Changing a nanobody against a Streptomyces NUDIX hydrolase

The target is a NUDIX hydrolase from Streptomyces: MPQPPFFLSPPAPPPPPPAAPRVPGAGAGRALLPAEEYVRSVPKSTGFACVFFTDAEHRPVQLRATYSRTHPWQFPGGTMDHGERPWETARRECREETGIEVPGPPRLLASVFGPPGADWPYSTTGCVFDGGRLTDEQIRSIVLDPDEHDAVRVLALEEWRPLMPPQDFARLEAVLTARLTGTAAYFDTWGWGED

The starting nanobody, numbered sequentially along its chain, is: EVQLVESGGGLVQPGRSLTLSCAASGFTVSDYYMGWYRQAPGKQRELVAAIFSDRTNYADSVKGRFTISRDNAKNSIYLQMNSLRPEDTALYYCAAQDIYAPPDYDYWGQGTQVTVSS

Modelled complex:
């Protein structure tokens, strides 16, 4: 069954009107469509960005979403607003959801692609950025936004395995591995249907 | 033995106030992520107010009307509920979560009923 993306509430049903088009240097002919016609003709994608934290012992931090029964534990993050860069989204959503200000510069741990499905008719692209290791004081300062999350946990990697679908765990494991190796991971499925 | 015991629920008219109390034993409330949750009939349980360390946060539906507090000497948390509305009718639970332990180790009280009706 198609599911909402694990990292955000279901967005509004249709995509917003196309972003104001970048008009190419005029006359990109059509042979080419005018810019606004071309923009309407191409496939659209939603975007998200999120942040991977651990504690000092590299135990991942996850938030339990109120809006997903099937993918409850998620990274802090969410849908990109119009005109945001992914890192801006990651920082804004992380601040809103945890109260933590993530310093830069951005460091990518994973790129995610989710194809459209029956219940979610858009492709989605997203980024998982490294938030680093939180101190105990920072972890104790996390106070969730109850409208989006109702629990927070900091658990050793293997303690997450029974708490989430196998594909969610594989993504969490790959993100931690990317931090340790310096090589970002790429995912081109949600993984939901492979359980 | 760990226990969370809620009290202070009751039947009240809209616009009035109640204070809920949650007395904890067997652990120290300041070491735990403490929260008040509520569940109306046919709805999922929802977090309405949380306190961890010295920080608090609230669901938008109660912000400005409800206040969570902690008294470490009494090992208790409280929920002051002002300007109550019929929508606040629910079974209210106190919960304690160790953020370093899996969720099946969470402690929950039995709940105290709040009913707001004219």
């Amino acid at each position: 069954m198609p599911q909402p993306p694990f990292f955000l509430s279901p967005p509004a049903p249709p995509p917003p009107p196309p972003a104001a088009p970048r008009v190419p240097g005029a006359g990109a002919g059509r042979a080419l469509l005018p810019a606004e016609e071309y923009v309407r003709s191409v496939p659209k994608s939603t975007g998200f960005a999120c942040v991977f934290f651990t504690d000092a012992e590299h135990r991942p931090v996850q938030l339990r979403a109120t809006y997903s029964r099937t993918h409850p534990w998620q990274f802090p993050g969410g849908t990109m607003d119009h005109g945001e860069r992914p890192w801006e989204t990651a920082r804004r959503e992380c601040r809103e959801e945890t109260g933590i200000e993530v310093p830069g510069p951005p460091r990518l741990l994973a790129s995610v692609f989710g194809p459209p499905g029956a219940d979610w008719p858009y492709s989605t692209t997203g980024c998982v950025f490294d938030g680093g290791r939180l101190t105990d004081e920072q972890i104790r300062s996390i106070v969730l936004d109850p409208d989006e999350h109702d629990a927070v946990r900091v658990l050793a990697l293997e303690e997450w395995r029974p708490l989430m679908p196998p594909q969610d765990f594989a993504r969490l494991e790959a993100v931690l591995t990317a931090r340790l190796t310096g090589t970002a991971a790429y995912f081109d499925t949600w993984g939901w249907g492979e359980d | 033995e760990v226990q969370l015991v809620e009290s202070g629920g009751g039947l009240v008219q809209p616009g009035r106030s109640l204070t809920l109390s949650c007395a904890a034993s067997g652990f120290t409330v300041s070491d735990y992520y403490m929260g008040w949750y509520r569940q109306a009939p046919g709805k999922q349980r929802e977090l309405v107010a949380a306190i961890f360390s010295d920080r608090t946060n609230y669901a938008d539906s109660v912000k400005g009307r409800f206040t969570i507090s902690r008294d470490n000497a009494k090992n208790s948390i409280y929920l002051q509920m002002n300007s109550l509305r019929p929508e606040d009718t629910a079974l209210y639970y106190c919960a304690a979560q160790d953020i370093y332990a899996p969720p099946d180790y969470d402690y929950w009280g039995q709940g105290t009923q709040v009913t707001v009706s004219s």

All structures and outcomes here are computed predictions, not laboratory measurements.

The first variant puts arginine in place of the binder's Tyr100, in CDR3. It scores above the starting design and becomes the baseline. Tyrosine hydrogen bonds to target Asp136 and rests against Arg59 and Val154. Arginine forms a salt bridge with Asp136, which may outweigh sitting near the positive Arg59. The binder's Gln97 also gains contacts.

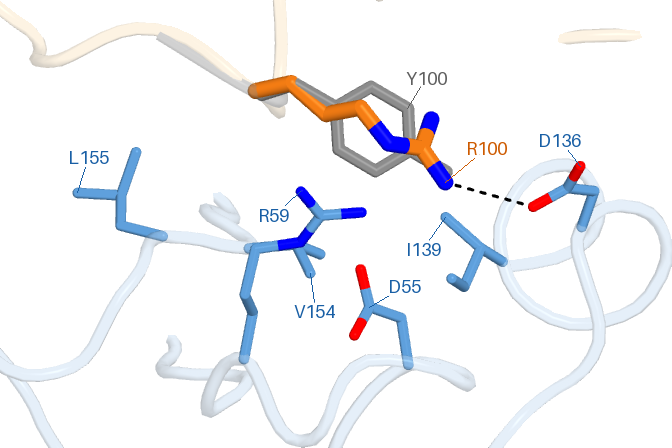
Arginine (orange) replaces Tyr100 (gray), with target residues including Arg59, Asp136 and Val154 in blue. The close-ups each come from a single predicted structure, whose polar contacts are dashed; the text follows the consensus of the predictions, so the two can differ.

Next come leucine in place of Tyr33 in CDR1, asparagine in place of Phe52 in CDR2, and tyrosine back in place of Arg100. This variant ranks higher, and all three changes carry forward. Leucine keeps contact with target Leu144 but gives up a hydrogen bond. Where phenylalanine only leaned on target Arg140, asparagine hydrogen bonds to the backbones of Arg140 and Ile142, a job that suits a small amide. Tyr100 regains its hydrogen bond to target Asp136. No single change can be given the credit.

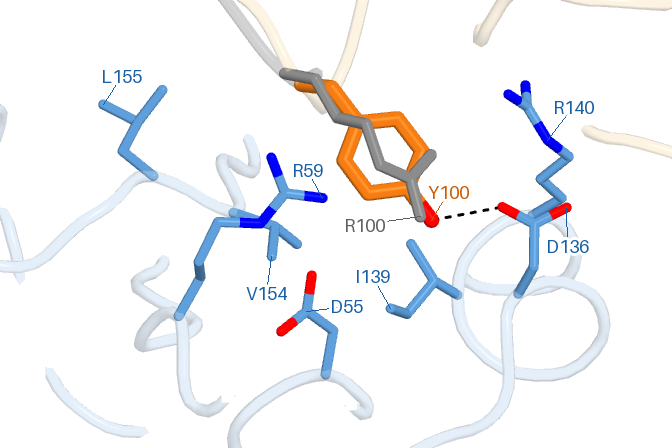
Tyrosine replaces Arg100 near target Asp136, Ile139 and Val154.

With serine in place of Asn52, glutamate in place of Asp98 in CDR3, and phenylalanine in place of Tyr100, the binder scores far below the new baseline. Its position on the target is too uncertain to read contacts from. Phenylalanine lacks the hydroxyl for bonding to target Asp136, and serine is shorter than asparagine, but any of the changes could be responsible.

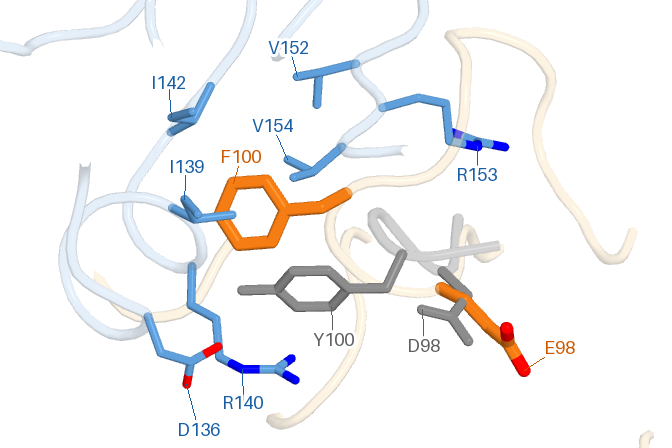
Phenylalanine at 100 and glutamate at 98, overlaid on the baseline pose near target Asp136 and Arg153.

Lysine in place of Arg55, in CDR2, ranks about level with the baseline and is not kept. Both side chains lie against target Ser141 and Val143. Only arginine hydrogen bonds to the Ser141 backbone, so that bond appears dispensable.

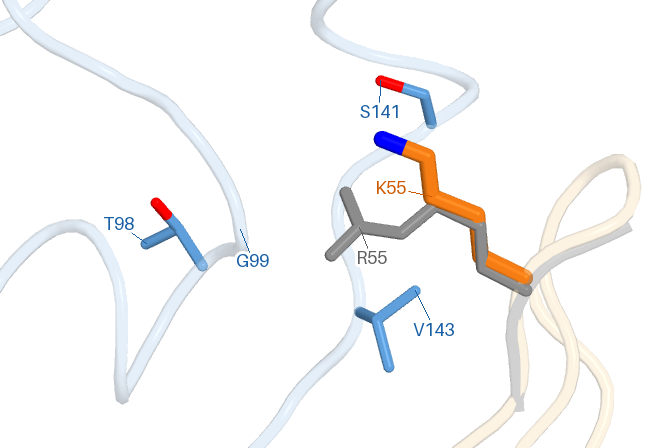
Lysine replaces Arg55 beside target Ser141 and Val143.

Another variant combines lysine in place of Arg55 with asparagine in place of both Asp98 and Pro102 in CDR3. It scores about the same, so the baseline stays. Lysine now contacts only target Val143, while Asn98 preserves the hydrogen bond from its own backbone to target Arg153. Position 102 only grazes the target either way, which may explain its tolerance here.

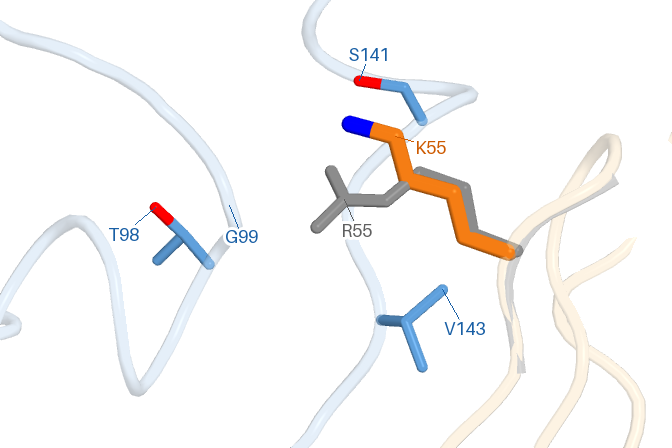
Lysine replaces Arg55, with target Thr98, Gly99, Ser141 and Val143.

Glycine in place of Ser53, in CDR2, leaves the ranking essentially unchanged and is not adopted. Serine hardly meets the target, whereas glycine makes a backbone-to-backbone hydrogen bond with target Arg140. An extra modelled bond need not improve a design.

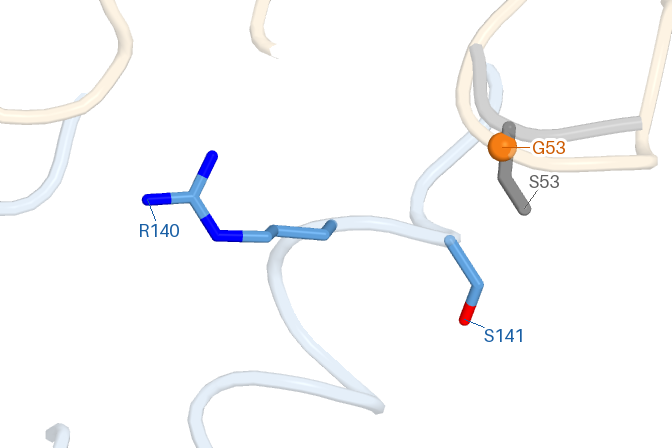
Glycine replaces Ser53 beside target Arg140 and Ser141.

Tryptophan in place of Asp98 scores far below the baseline. Aspartate bonds to target Arg153 through its backbone, and the variant has no reliable pose to compare. Since asparagine was tolerated here, the bulky ring is a likelier problem than the lost charge.

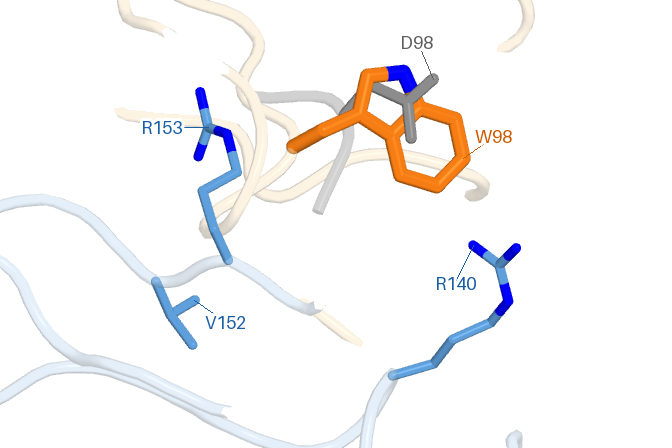
Tryptophan at 98, overlaid on the baseline pose near target Arg140, Val152 and Arg153.

The next variant has arginine in place of Asp31 in CDR1, with glutamate in place of Asn52 and glutamine in place of Thr56 in CDR2. It ranks far lower, and the prediction cannot place it with confidence. In the baseline, the backbone of Asp31 bonds to target Arg140, while Thr56 only brushes target Val143. A positive charge near Arg140 or the loss of the Asn52 amide could each hurt.

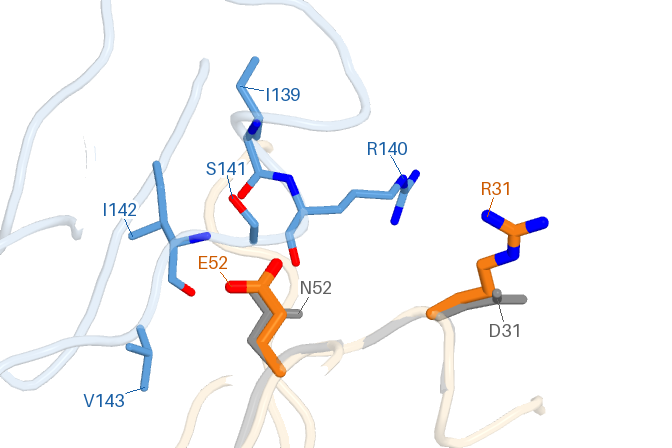
Glutamate at 52 and arginine at 31, overlaid on the baseline pose near target Arg140 and Ile142.

Within CDR3, tyrosine in place of Gln97, arginine in place of Tyr100 and glutamate in place of Pro103 together score far below the baseline. No dependable pose emerges. Arginine at 100 helped earlier, so suspicion falls on the other changes. Gln97 supplies a network of hydrogen bonds, and Pro103 nestles against target Trp73, Arg153 and Leu163, a partly hydrophobic patch that may suit glutamate poorly.

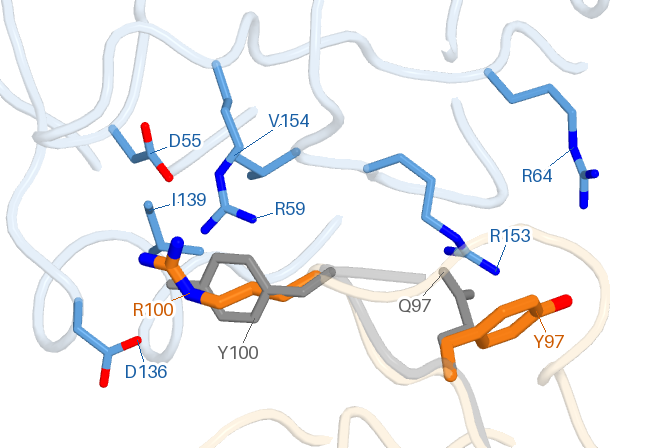
Arginine at 100 and tyrosine at 97, overlaid on the baseline pose near target Asp136 and Arg153.

In CDR2, serine in place of Asn52, lysine in place of Arg55 and leucine in place of Tyr58 rank lower than the baseline. Serine bonds to the target backbone at Ser141 instead of Arg140 and Ile142, and lysine bonds to the backbone of target Gly99 instead of Ser141. Position 58 stays peripheral. Lysine alone was neutral, so the rearranged bonds at 52 are a plausible cause, though leucine may contribute.

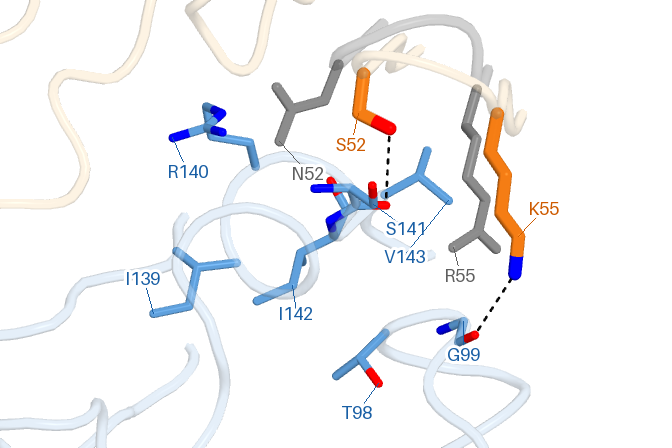
Serine replaces Asn52 and lysine replaces Arg55, near target Gly99, Arg140, Ser141 and Ile142.

On its own, tyrosine in place of Gln97 scores far below the baseline. Glutamine hydrogen bonds to target Arg153 and the backbones of Asp150 and Val152. Tyrosine lies against Ala151 and Arg153 but keeps only the Val152 bond. The binder's Leu33, Asp98 and Pro103 also lose contacts, suggesting that the ring disturbs the wider fit.

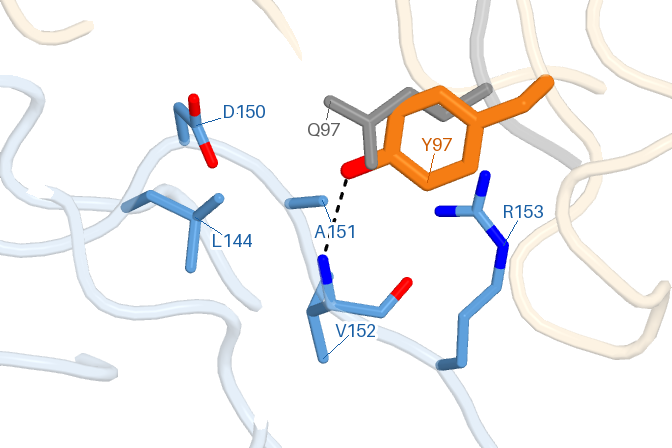
Tyrosine replaces Gln97 beside target Asp150, Ala151, Val152 and Arg153.

Leucine in place of Ala50 and tyrosine in place of Asn57, both in CDR2, come with asparagine in place of Asp106 in CDR3. The variant ranks far lower, and its pose is unresolved. It removes the salt bridge from Asp106 to target Arg153 and replaces the amide at 57, the position that bonds to the backbone of target Leu144. It also adds bulk near target Val143. These effects cannot be separated.

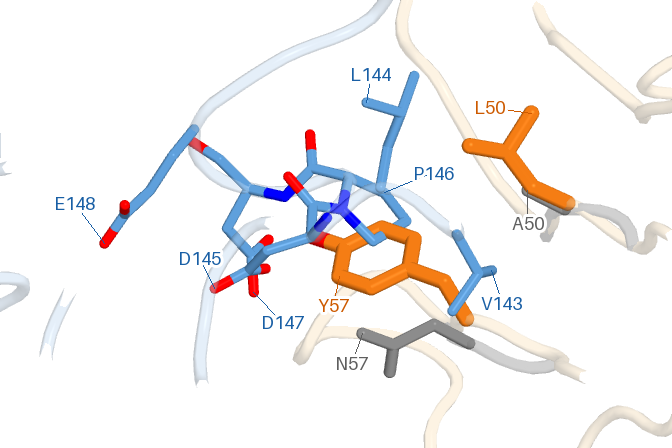
Tyrosine at 57 and leucine at 50, overlaid on the baseline pose near target Val143, Leu144 and Pro146.

With isoleucine in place of Leu33, serine in place of Asp98 and leucine in place of Ile99 in CDR3, the binder scores far below the baseline. Position 33 loses its packing against target Leu144, and position 98 its bond to target Arg153. Leu99 retains the backbone pairing with target Val154, but trades packing against Arg153 and Val154 for Arg140. Side-chain shape may matter even among similar hydrophobic residues, though no change is isolated.

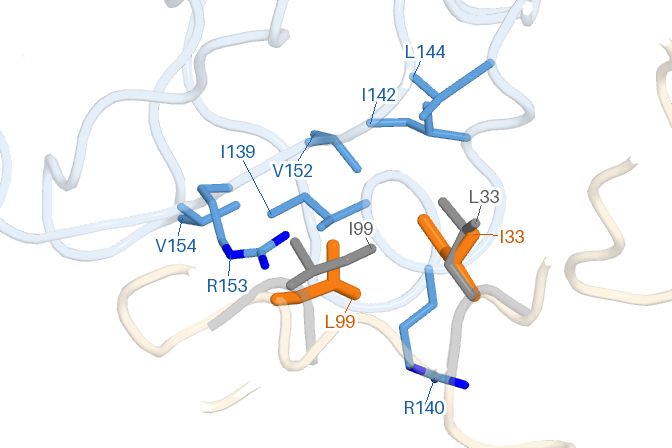
Leucine replaces Ile99 and isoleucine replaces Leu33, near target Ile139, Leu144 and Val152.

Valine in place of Ile99 ranks on a par with the baseline, which is retained. Isoleucine touches target Ile139, Val152, Arg153 and Val154, while the smaller valine packs only against Val152. The backbone bond to Val154 survives, and together with a branched hydrophobic side chain it may be enough.

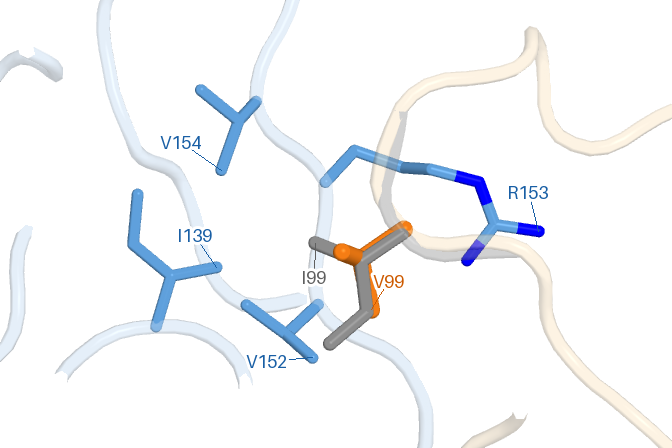
Valine replaces Ile99 among target Ile139, Val152, Arg153 and Val154.

Tyrosine in place of Asn57, leucine in place of Tyr58 and tryptophan in place of Pro102 together rank far lower. The predicted pose is too doubtful to interpret. Positions 58 and 102 scarcely reach the target in the baseline, whereas Asn57 sits against target Val143 and Pro146 and bonds to Leu144. Both variants with tyrosine at 57 fare badly, which implicates it without proving the case.

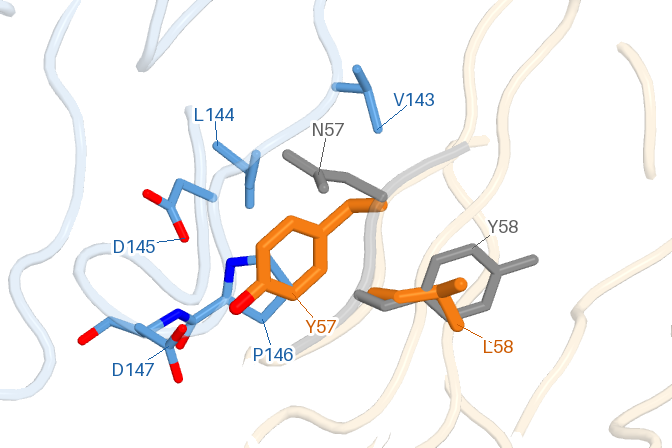
Tyrosine at 57 and leucine at 58, overlaid on the baseline pose near target Val143, Leu144 and Pro146.

Aspartate in place of Asn52 scores far below the baseline, with no trustworthy pose. The two side chains are nearly the same shape, but aspartate is charged and lacks the amide's hydrogen bond donor. The target backbone at Arg140 and Ile142 probably favors that donor over a carboxylate.

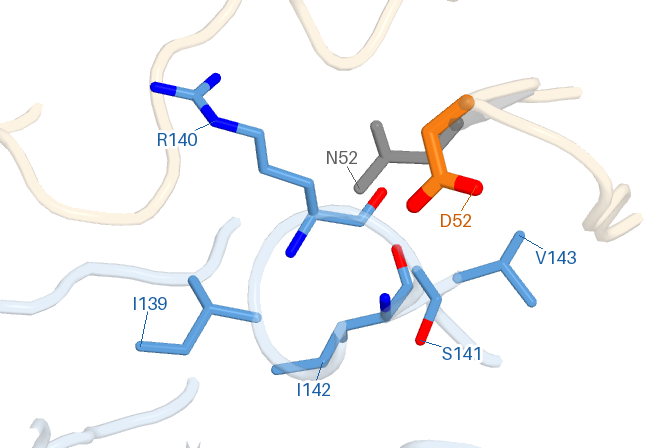
Aspartate at 52, overlaid on the baseline pose near target Arg140, Ser141 and Ile142.

Isoleucine in place of Thr56 scores level with the baseline and is not kept. Either residue only skims target Val143, so the added hydrophobic surface seems to have little to act on.

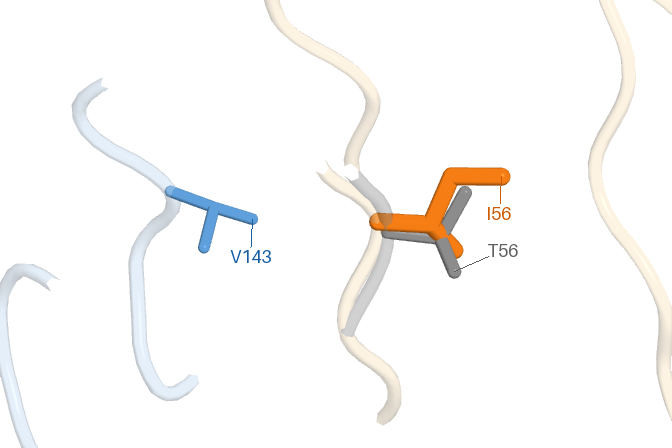
Isoleucine replaces Thr56 near target Val143.

The best design overall is the second variant, which ranks far higher than the start. It differs only by leucine in place of Tyr33 and asparagine in place of Phe52: EVQLVESGGGLVQPGRSLTLSCAASGFTVSDYLMGWYRQAPGKQRELVAAINSDRTNYADSVKGRFTISRDNAKNSIYLQMNSLRPEDTALYYCAAQDIYAPPDYDYWGQGTQVTVSS

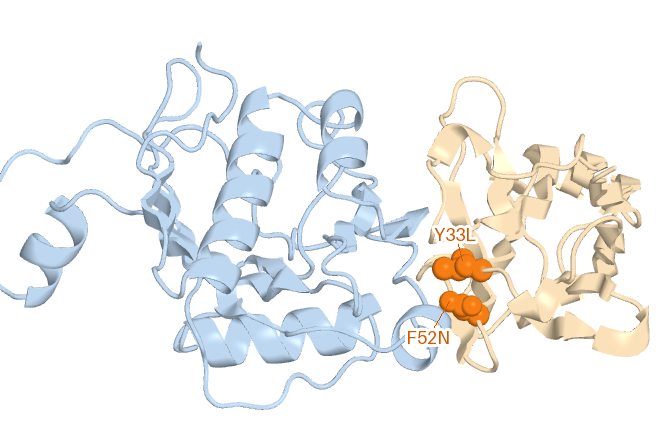
The final complex, with the target pale blue, the binder pale orange, and the changed side chains Leu33 and Asn52 as orange spheres.

Against this target, the predictions favor a binder that hydrogen bonds to exposed backbone from Arg140 to Leu144 and from Asp150 to Val154. Neutral amides do much of that work, at binder positions 52, 57 and 97, with framework Tyr37 also bonding to target Asp150. Compact hydrophobic residues provide packing: leucine at 33, isoleucine or valine at 99, and proline at 103. Binder Asp106 pairs with target Arg153, and position 100 appears to want a partner for target Asp136, whether tyrosine or, on the starting background, arginine.

The predictions tolerate modest changes at binder positions 53, 55 and 56 without rewarding them. They most clearly disfavor aspartate at 52, tyrosine at 97 and tryptophan at 98, and, on weaker evidence from combined changes, glutamate or serine at 52 and tyrosine at 57.